Designing a nanobody against the chemotaxis protein CheY

The site on bacterial CheY asked a binder to deal with greasy and charged surface at once. Its helices presented aromatic and aliphatic side chains, which favor burial, while the acidic and basic groups mixed in around them need either water or a polar partner. The problem was to cover the first kind without stranding the second.

The target sequence was: MPINKVLVVDDSPTELANIESIVSDAGCLVLTATNGQEALTKAKTEKPDLIFLDIVMPDQDGFSTCRELAGDTDTKNIPVVFVTSKNQKADRVWAQMQGAKGYITKPYSSNEIIDQIKSFQ

The starting design, a 124-residue nanobody (VHH), was: QVKLEESGGGLVQAGGSLRLSCAASERTVSKYNTAWFRQAPGAEREFVAVINGSGDSKYYADSVKGRFTISRDNAKVTVYLQMNNLKREDTAVYFCAVSKRDSGFVEEEFYKYWGQGTQVTVSS

Predicted structure:
Amino acid sequence: MPINKVLVVDDSPTELANIESIVSDAGCLVLTATNGQEALTKAKTEKPDLIFLDIVMPDQDGFSTCRELAGDTDTKNIPVVFVTSKNQKADRVWAQMQGAKGYITKPYSSNEIIDQIKSFQ
Amino acid sequence: QVKLEESGGGLVQAGGSLRLSCAASERTVSKYNTAWFRQAPGAEREFVAVINGSGDSKYYADSVKGRFTISRDNAKVTVYLQMNNLKREDTAVYFCAVSKRDSGFVEEEFYKYWGQGTQVTVSS
Repeated sequence: MPINKVLVVDDSPTELANIESIVSDAGCLVLTATNGQEALTKAKTEKPDLIFLDIVMPDQDGFSTCRELAGDTDTKNIPVVFVTSKNQKADRVWAQMQGAKGYITKPYSSNEIIDQIKSFQ
Repeated sequence: QVKLEESGGGLVQAGGSLRLSCAASERTVSKYNTAWFRQAPGAEREFVAVINGSGDSKYYADSVKGRFTISRDNAKVTVYLQMNNLKREDTAVYFCAVSKRDSGFVEEEFYKYWGQGTQVTVSS
């Protein structure tokens, strides 16, 4: 399925702007969210084709957000790729169990983001 | 305030089995991660196993993988730790703990609610 609309989620304005720029330059329409609740709402209402999601966020973290997306019939088919500073083996195993389809650790290259987009097309 | 009650500890011979139970006072606990930690004499408390609220995600410390099984029964608001092929090194006080946050699921500082502990002693 072509990837045209991408939701990027990060509570850091700097991180959000960076990934937004990369995704926009790749030719996708970019939606942003700064927390898990906003991400859940936008995933339901805007129906993005792909979600890039940070794990460490205030209130509802990315693991919990990913699990809720996977459990909701409106959003369960949207691939979620983590983009995060958490890089332990336990974190990657846990991410896979929550339904994530990819895992990118910070710092990342623009090519890592672009390659993920291409992998779902 | 959430109360956690461990049971099932005791004295067992090496190679034997025990099943620990952690019963929670609040049904809302069934939404959160529940973990077992243990503390041997003179040692720091260490992670053993964790299960998420729905019970479909589990993670084990390398030292117990393949021997211990964590499970939950949300109707009873209880989490279990089945401990098989017990070794002397498993001798410890076992604590159950609950965390509302997923991101620190193996790190004890992310766990706010703790039981009193139950002693497991493995004899030769």

Nothing here was tested at the bench, so all structures and binding effects are a model's predictions. Residues are numbered sequentially along each chain, without an antibody numbering scheme, and edits always refer to the binder.

At the start, binder V50, N52, S57 and Y59 in CDR2 and F105 in CDR3 gathered around the target's helical W94. Binder D56 formed a salt bridge with target R67, while CDR3 residues 101 to 103 ran along the target loop holding M57 and D61. Each candidate was made from the current lead, initially this design, and compared with it.

D102P, in CDR3, underperformed in silico. The aspartate had touched target F63 and made a backbone hydrogen bond to target D61, despite the nearness of their like charges. With proline, the model could not place the binder reliably. Proline removes the backbone NH and restricts the chain, either of which may have cost more than removing the charge saved.

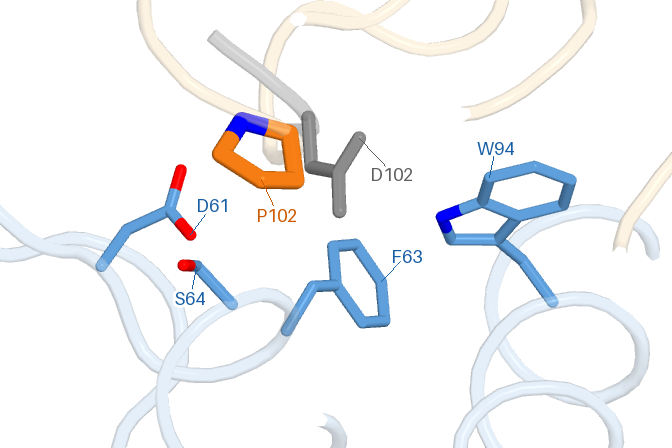
D102P is shown with the old side chain in gray, the new one in orange, and target D61, F63, S64 and W94 in blue. In every panel, a dashed line is a polar contact in that particular model; the description keeps to bonds found in a majority of the models.

S57T, in CDR2, gave a predicted loss. The serine had hydrogen-bonded to target R67 and rested against W94, whereas the threonine variant had no dependable binding mode. Since threonine keeps the hydroxyl, its extra methyl may have been hard to fit.

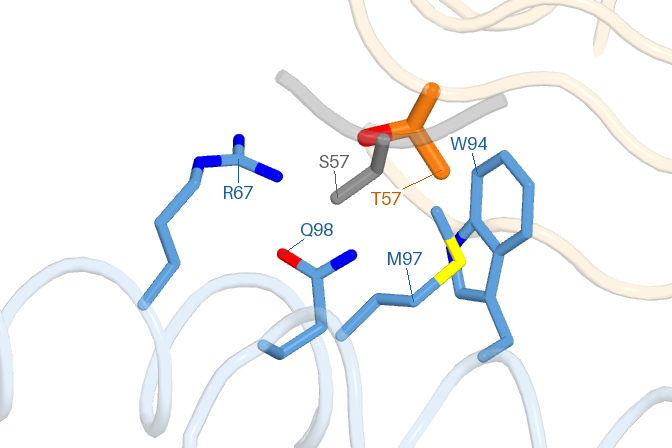
S57T is shown with target R67, W94, M97 and Q98.

Y59L was predicted to destabilize the complex. This CDR2 tyrosine had lain across target A90, V93 and W94, and with leucine the docking became uncertain. Leucine is hydrophobic too, but probably could not match the reach and flat face of the ring.

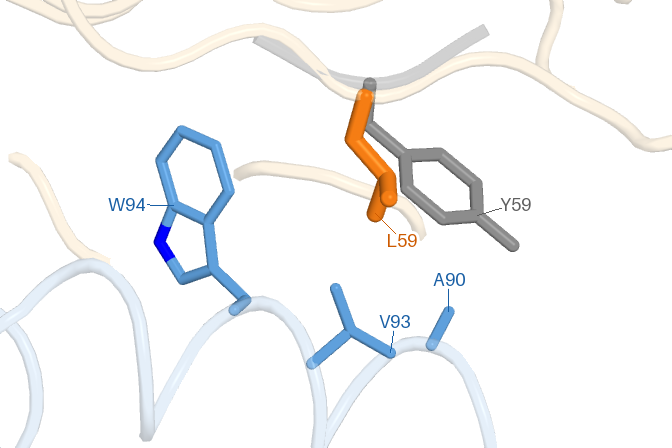
Y59L is shown with target A90, V93 and W94.

S54D, also in CDR2, outperformed the starting design in silico and became the current lead. The serine had only grazed target R67, and the aspartate made no persistent contact, although binder F105 gained one with target D91. Attraction between the new carboxylate and R67 was plausible, but the contacts at this stage did not explain the gain.

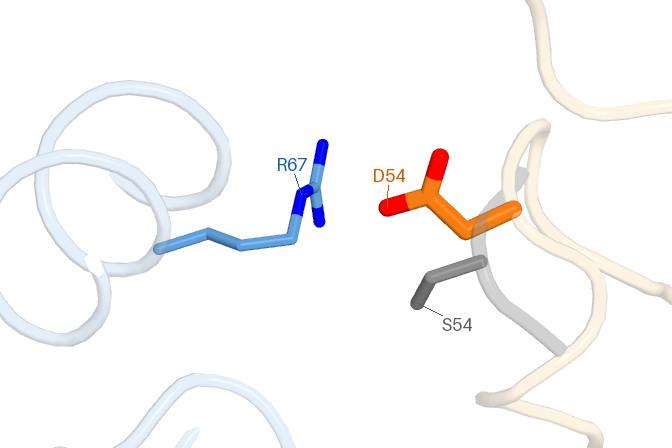
S54D is shown with target R67.

With S103A, in CDR3, predicted binding was essentially unchanged, and the edit was not kept. The serine had sat against target D61, with backbone hydrogen bonds to D61 and K86. Alanine preserved the D61 contacts but not the K86 bond, suggesting that the hydroxyl mattered little here.

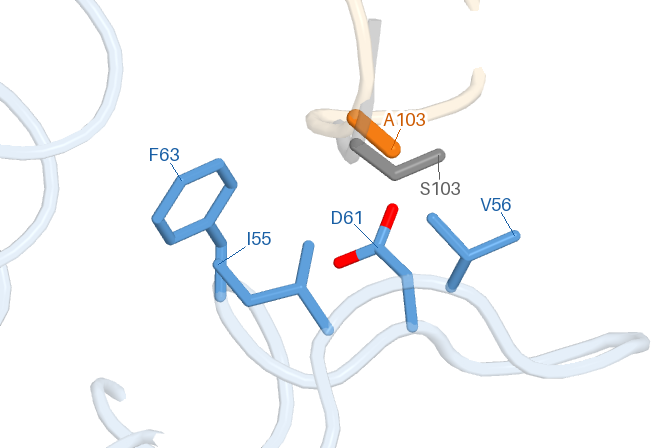
S103A is shown with target I55, V56, D61 and F63.

N52H/S57Y produced a large predicted loss. Both original CDR2 residues had bordered target W94, and with both enlarged the model found no convincing arrangement. The rings may have crowded the tryptophan, though the effect could not be assigned to either edit alone.

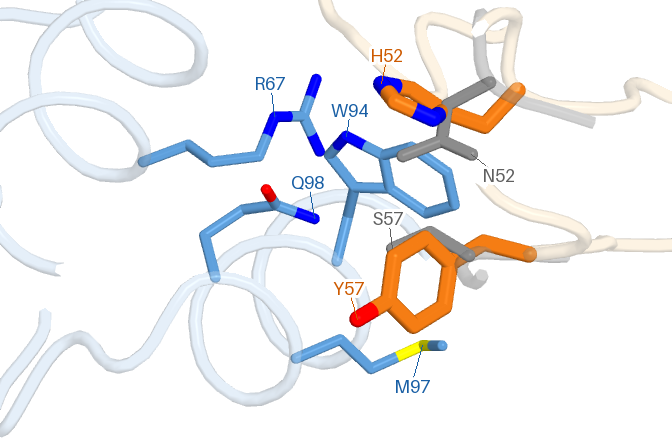
N52H/S57Y is shown with target R67, W94, M97 and Q98.

S57R strongly underperformed in silico. The serine's contact with target W94 gave way to a poorly defined complex. Arginine can stack on tryptophan, but here its length, and a positive charge near target R67, probably counted against it.

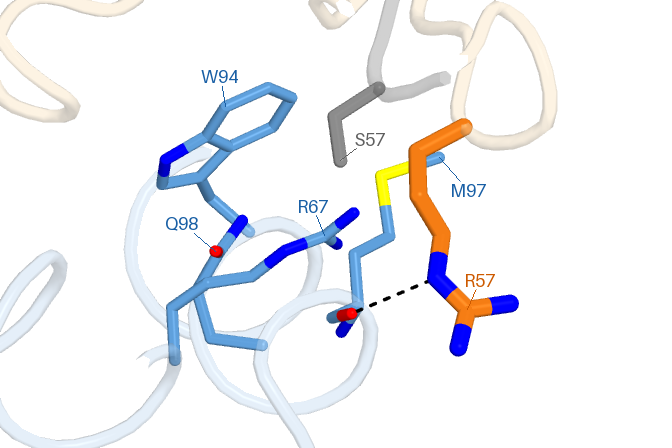
S57R is shown with target R67, W94, M97 and Q98.

Predicted binding was sharply reduced by S57G. Glycine removed the side chain that had met target W94, and the binder's position became unreliable. Crowding could not explain this, but lost contact or a looser loop could. Together, the substitutions suggested that position 57 needed the particular size and polarity of serine.

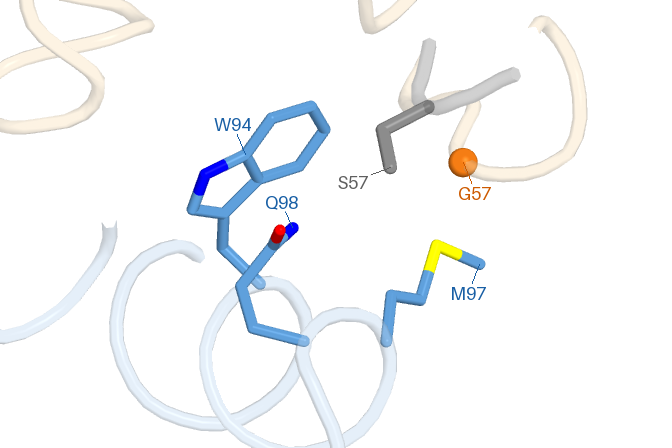
S57G is shown with target W94, M97 and Q98.

D102W was predicted to destabilize the complex severely. In the current lead, the aspartate hydrogen-bonded to target W94 in addition to its D61 and F63 contacts. The tryptophan variant could not be docked with confidence, perhaps because a bulky indole could neither fit the space nor reproduce that polar interaction.

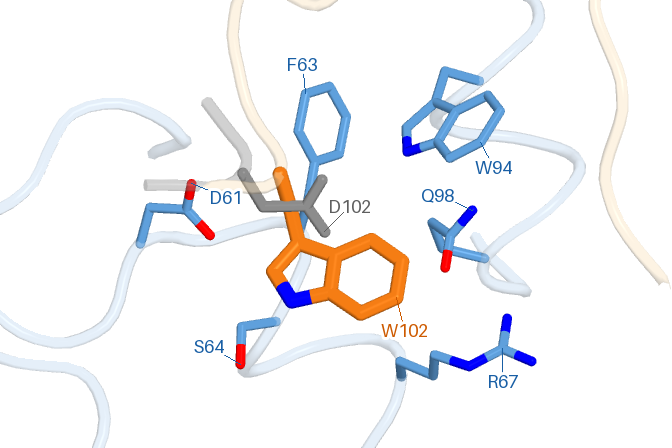
D102W is shown with target D61, F63, S64, R67 and W94.

For D102R, the predicted loss was large. Reversing the charge might have relieved repulsion from target D61, yet no trustworthy complex emerged to replace the aspartate's contacts with D61, F63 and W94. Compact shape and hydrogen bonding seemed to matter more here than charge pairing with D61.

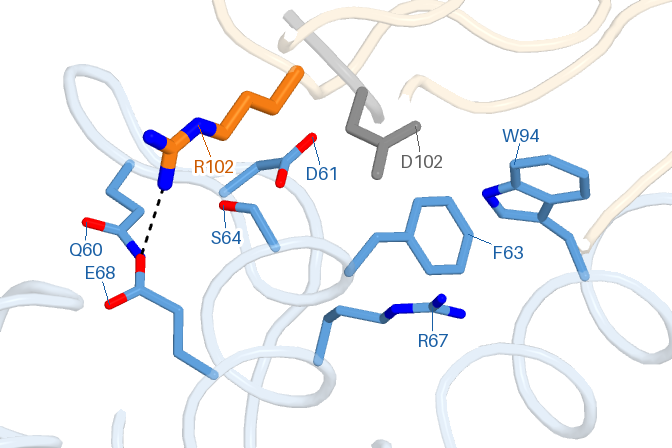
D102R is shown with target D61, F63, R67, E68 and W94.

F105P, in CDR3, was predicted to stabilize the complex and was carried forward. Phenylalanine had touched target F63, A90, D91 and W94, while proline touched only W94. The shrunken contact did not account for the improvement. Proline may have held the loop in a shape suited to the site.

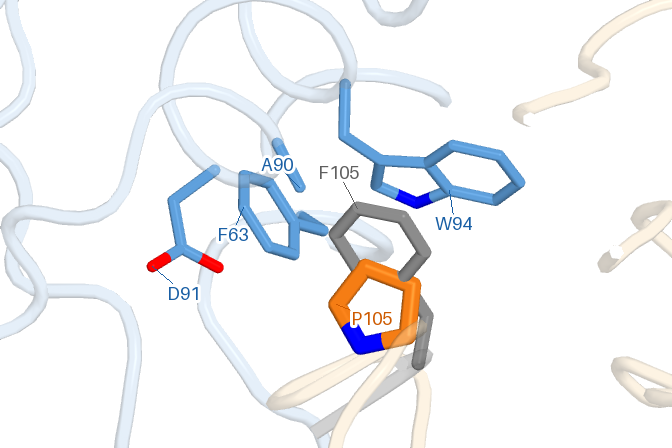
F105P is shown with target F63, A90, D91 and W94.

Y59P underperformed by a wide margin in silico. The tyrosine's cover of target A90, V93 and W94 was removed, and the model settled on no credible placement. As with leucine, losing the aromatic ring was a likely cause, and proline may also have distorted the backbone.

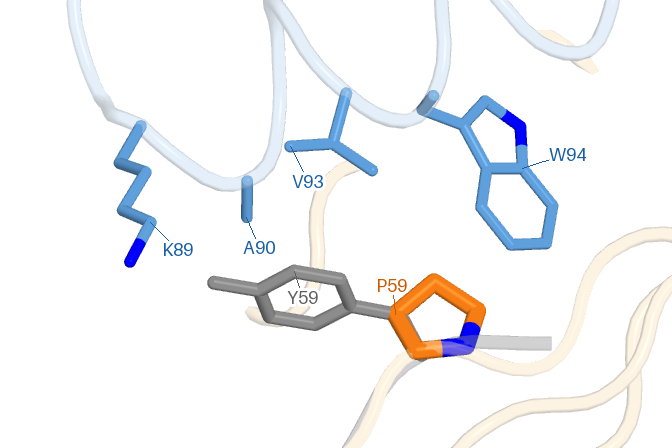
Y59P, laid onto the earlier design's pose, is shown with target K89, A90, V93 and W94.

D102P, now made in the lead carrying S54D/F105P, greatly reduced predicted binding. The aspartate had still engaged target D61, F63 and W94, and proline again left the binding mode unresolved. Every replacement tried at 102 had lost, consistent with a need for a short polar side chain on an ordinary backbone.

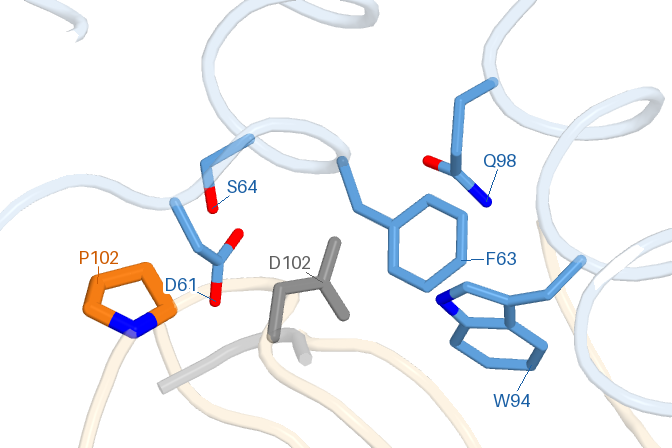
D102P, laid onto the earlier design's pose, is shown with target D61, F63, S64 and W94.

S103A, revisited in this same lead, gave a predicted gain and was adopted. The serine had touched target D61 and hydrogen-bonded to it through both backbone and side chain. Alanine instead nestled against target V56 and D61, with a backbone bond to K86. Binder R101 lost its bond to the target M57 backbone, and binder D102 lost both its backbone bond to D61 and its proximity to that charge. The loop had apparently shifted, letting the methyl reach nonpolar surface. Because this edit had been neutral before F105P, its value probably depended on that neighbor.

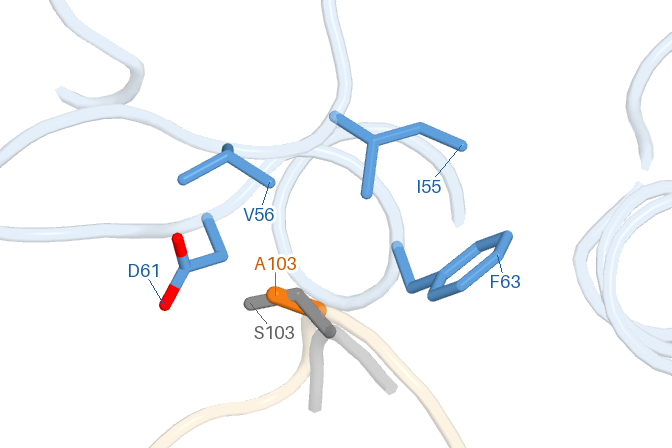
S103A is shown with target I55, V56, D61 and F63.

Predicted binding was reduced by V50L, in CDR2. Leucine touched target W94 just as valine had, and binder D102 regained its backbone bond to D61. However, binder S57 lost a hydrogen bond to target Q98, and binder A103 lost its bond to K86. The longer side chain may have nudged the binder out of position.

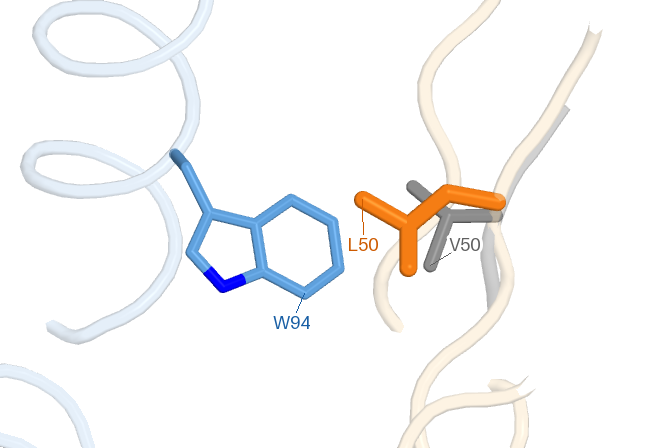
V50L is shown with target W94.

R101N/E107D, both in CDR3, outperformed the current lead in silico and replaced it. The arginine's salt bridge with target D61 was exchanged for hydrogen bonds from asparagine to the backbone of target M57 and D59. At 107, aspartate kept the glutamate's salt bridge with target K86 and hydrogen bond to Q88, still near the like charge of D91. Binder D102 returned to its backbone bond and charge proximity with D61 but left F63, while binder A103 traded its D61 and K86 contacts for target I55. Shorter side chains may have seated the loop better, but neither edit was tested alone.

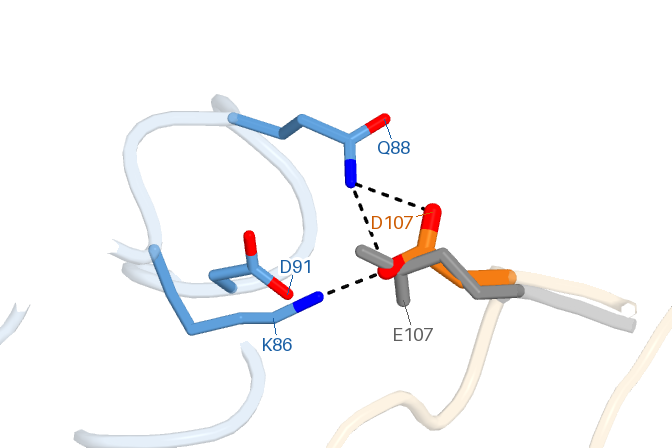
E107D is shown with target K86, Q88 and D91.

The best design overall carried S54D/R101N/S103A/F105P/E107D. It far outperformed the start in silico, and its interface was modelled with confidence. In this complex, binder D54 formed a salt bridge with target R67, and binder P105 touched F63 as well as W94.

Its sequence was: QVKLEESGGGLVQAGGSLRLSCAASERTVSKYNTAWFRQAPGAEREFVAVINGDGDSKYYADSVKGRFTISRDNAKVTVYLQMNNLKREDTAVYFCAVSKNDAGPVDEEFYKYWGQGTQVTVSS

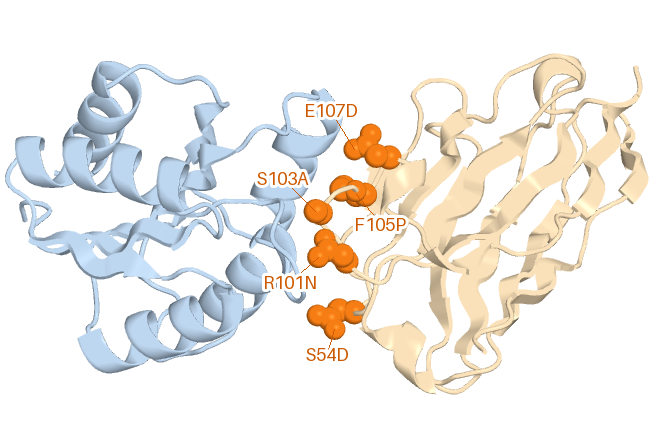
The whole final complex is shown with the target in pale blue, the binder in pale orange, and side chains that differ from the start as orange spheres.

For this target, the predictions favored a close fit around W94, supplied by binder V50, N52, S57 and P105, with an aromatic Y59 extending over target A90 and V93. They favored acidic binder residues at 54 and 56 facing target R67, and at 107 facing target K86. Along the target's I55 to D61 loop, the preferred binder had asparagine at 101 to bond with the backbone (tested only alongside E107D), aspartate at 102 despite the nearby like charge, and a small nonpolar alanine at 103 once P105 was present. The changes to avoid were enlarging binder V50, making S57 either larger or smaller, removing the ring of Y59, and replacing D102 with proline or a bulky or basic residue.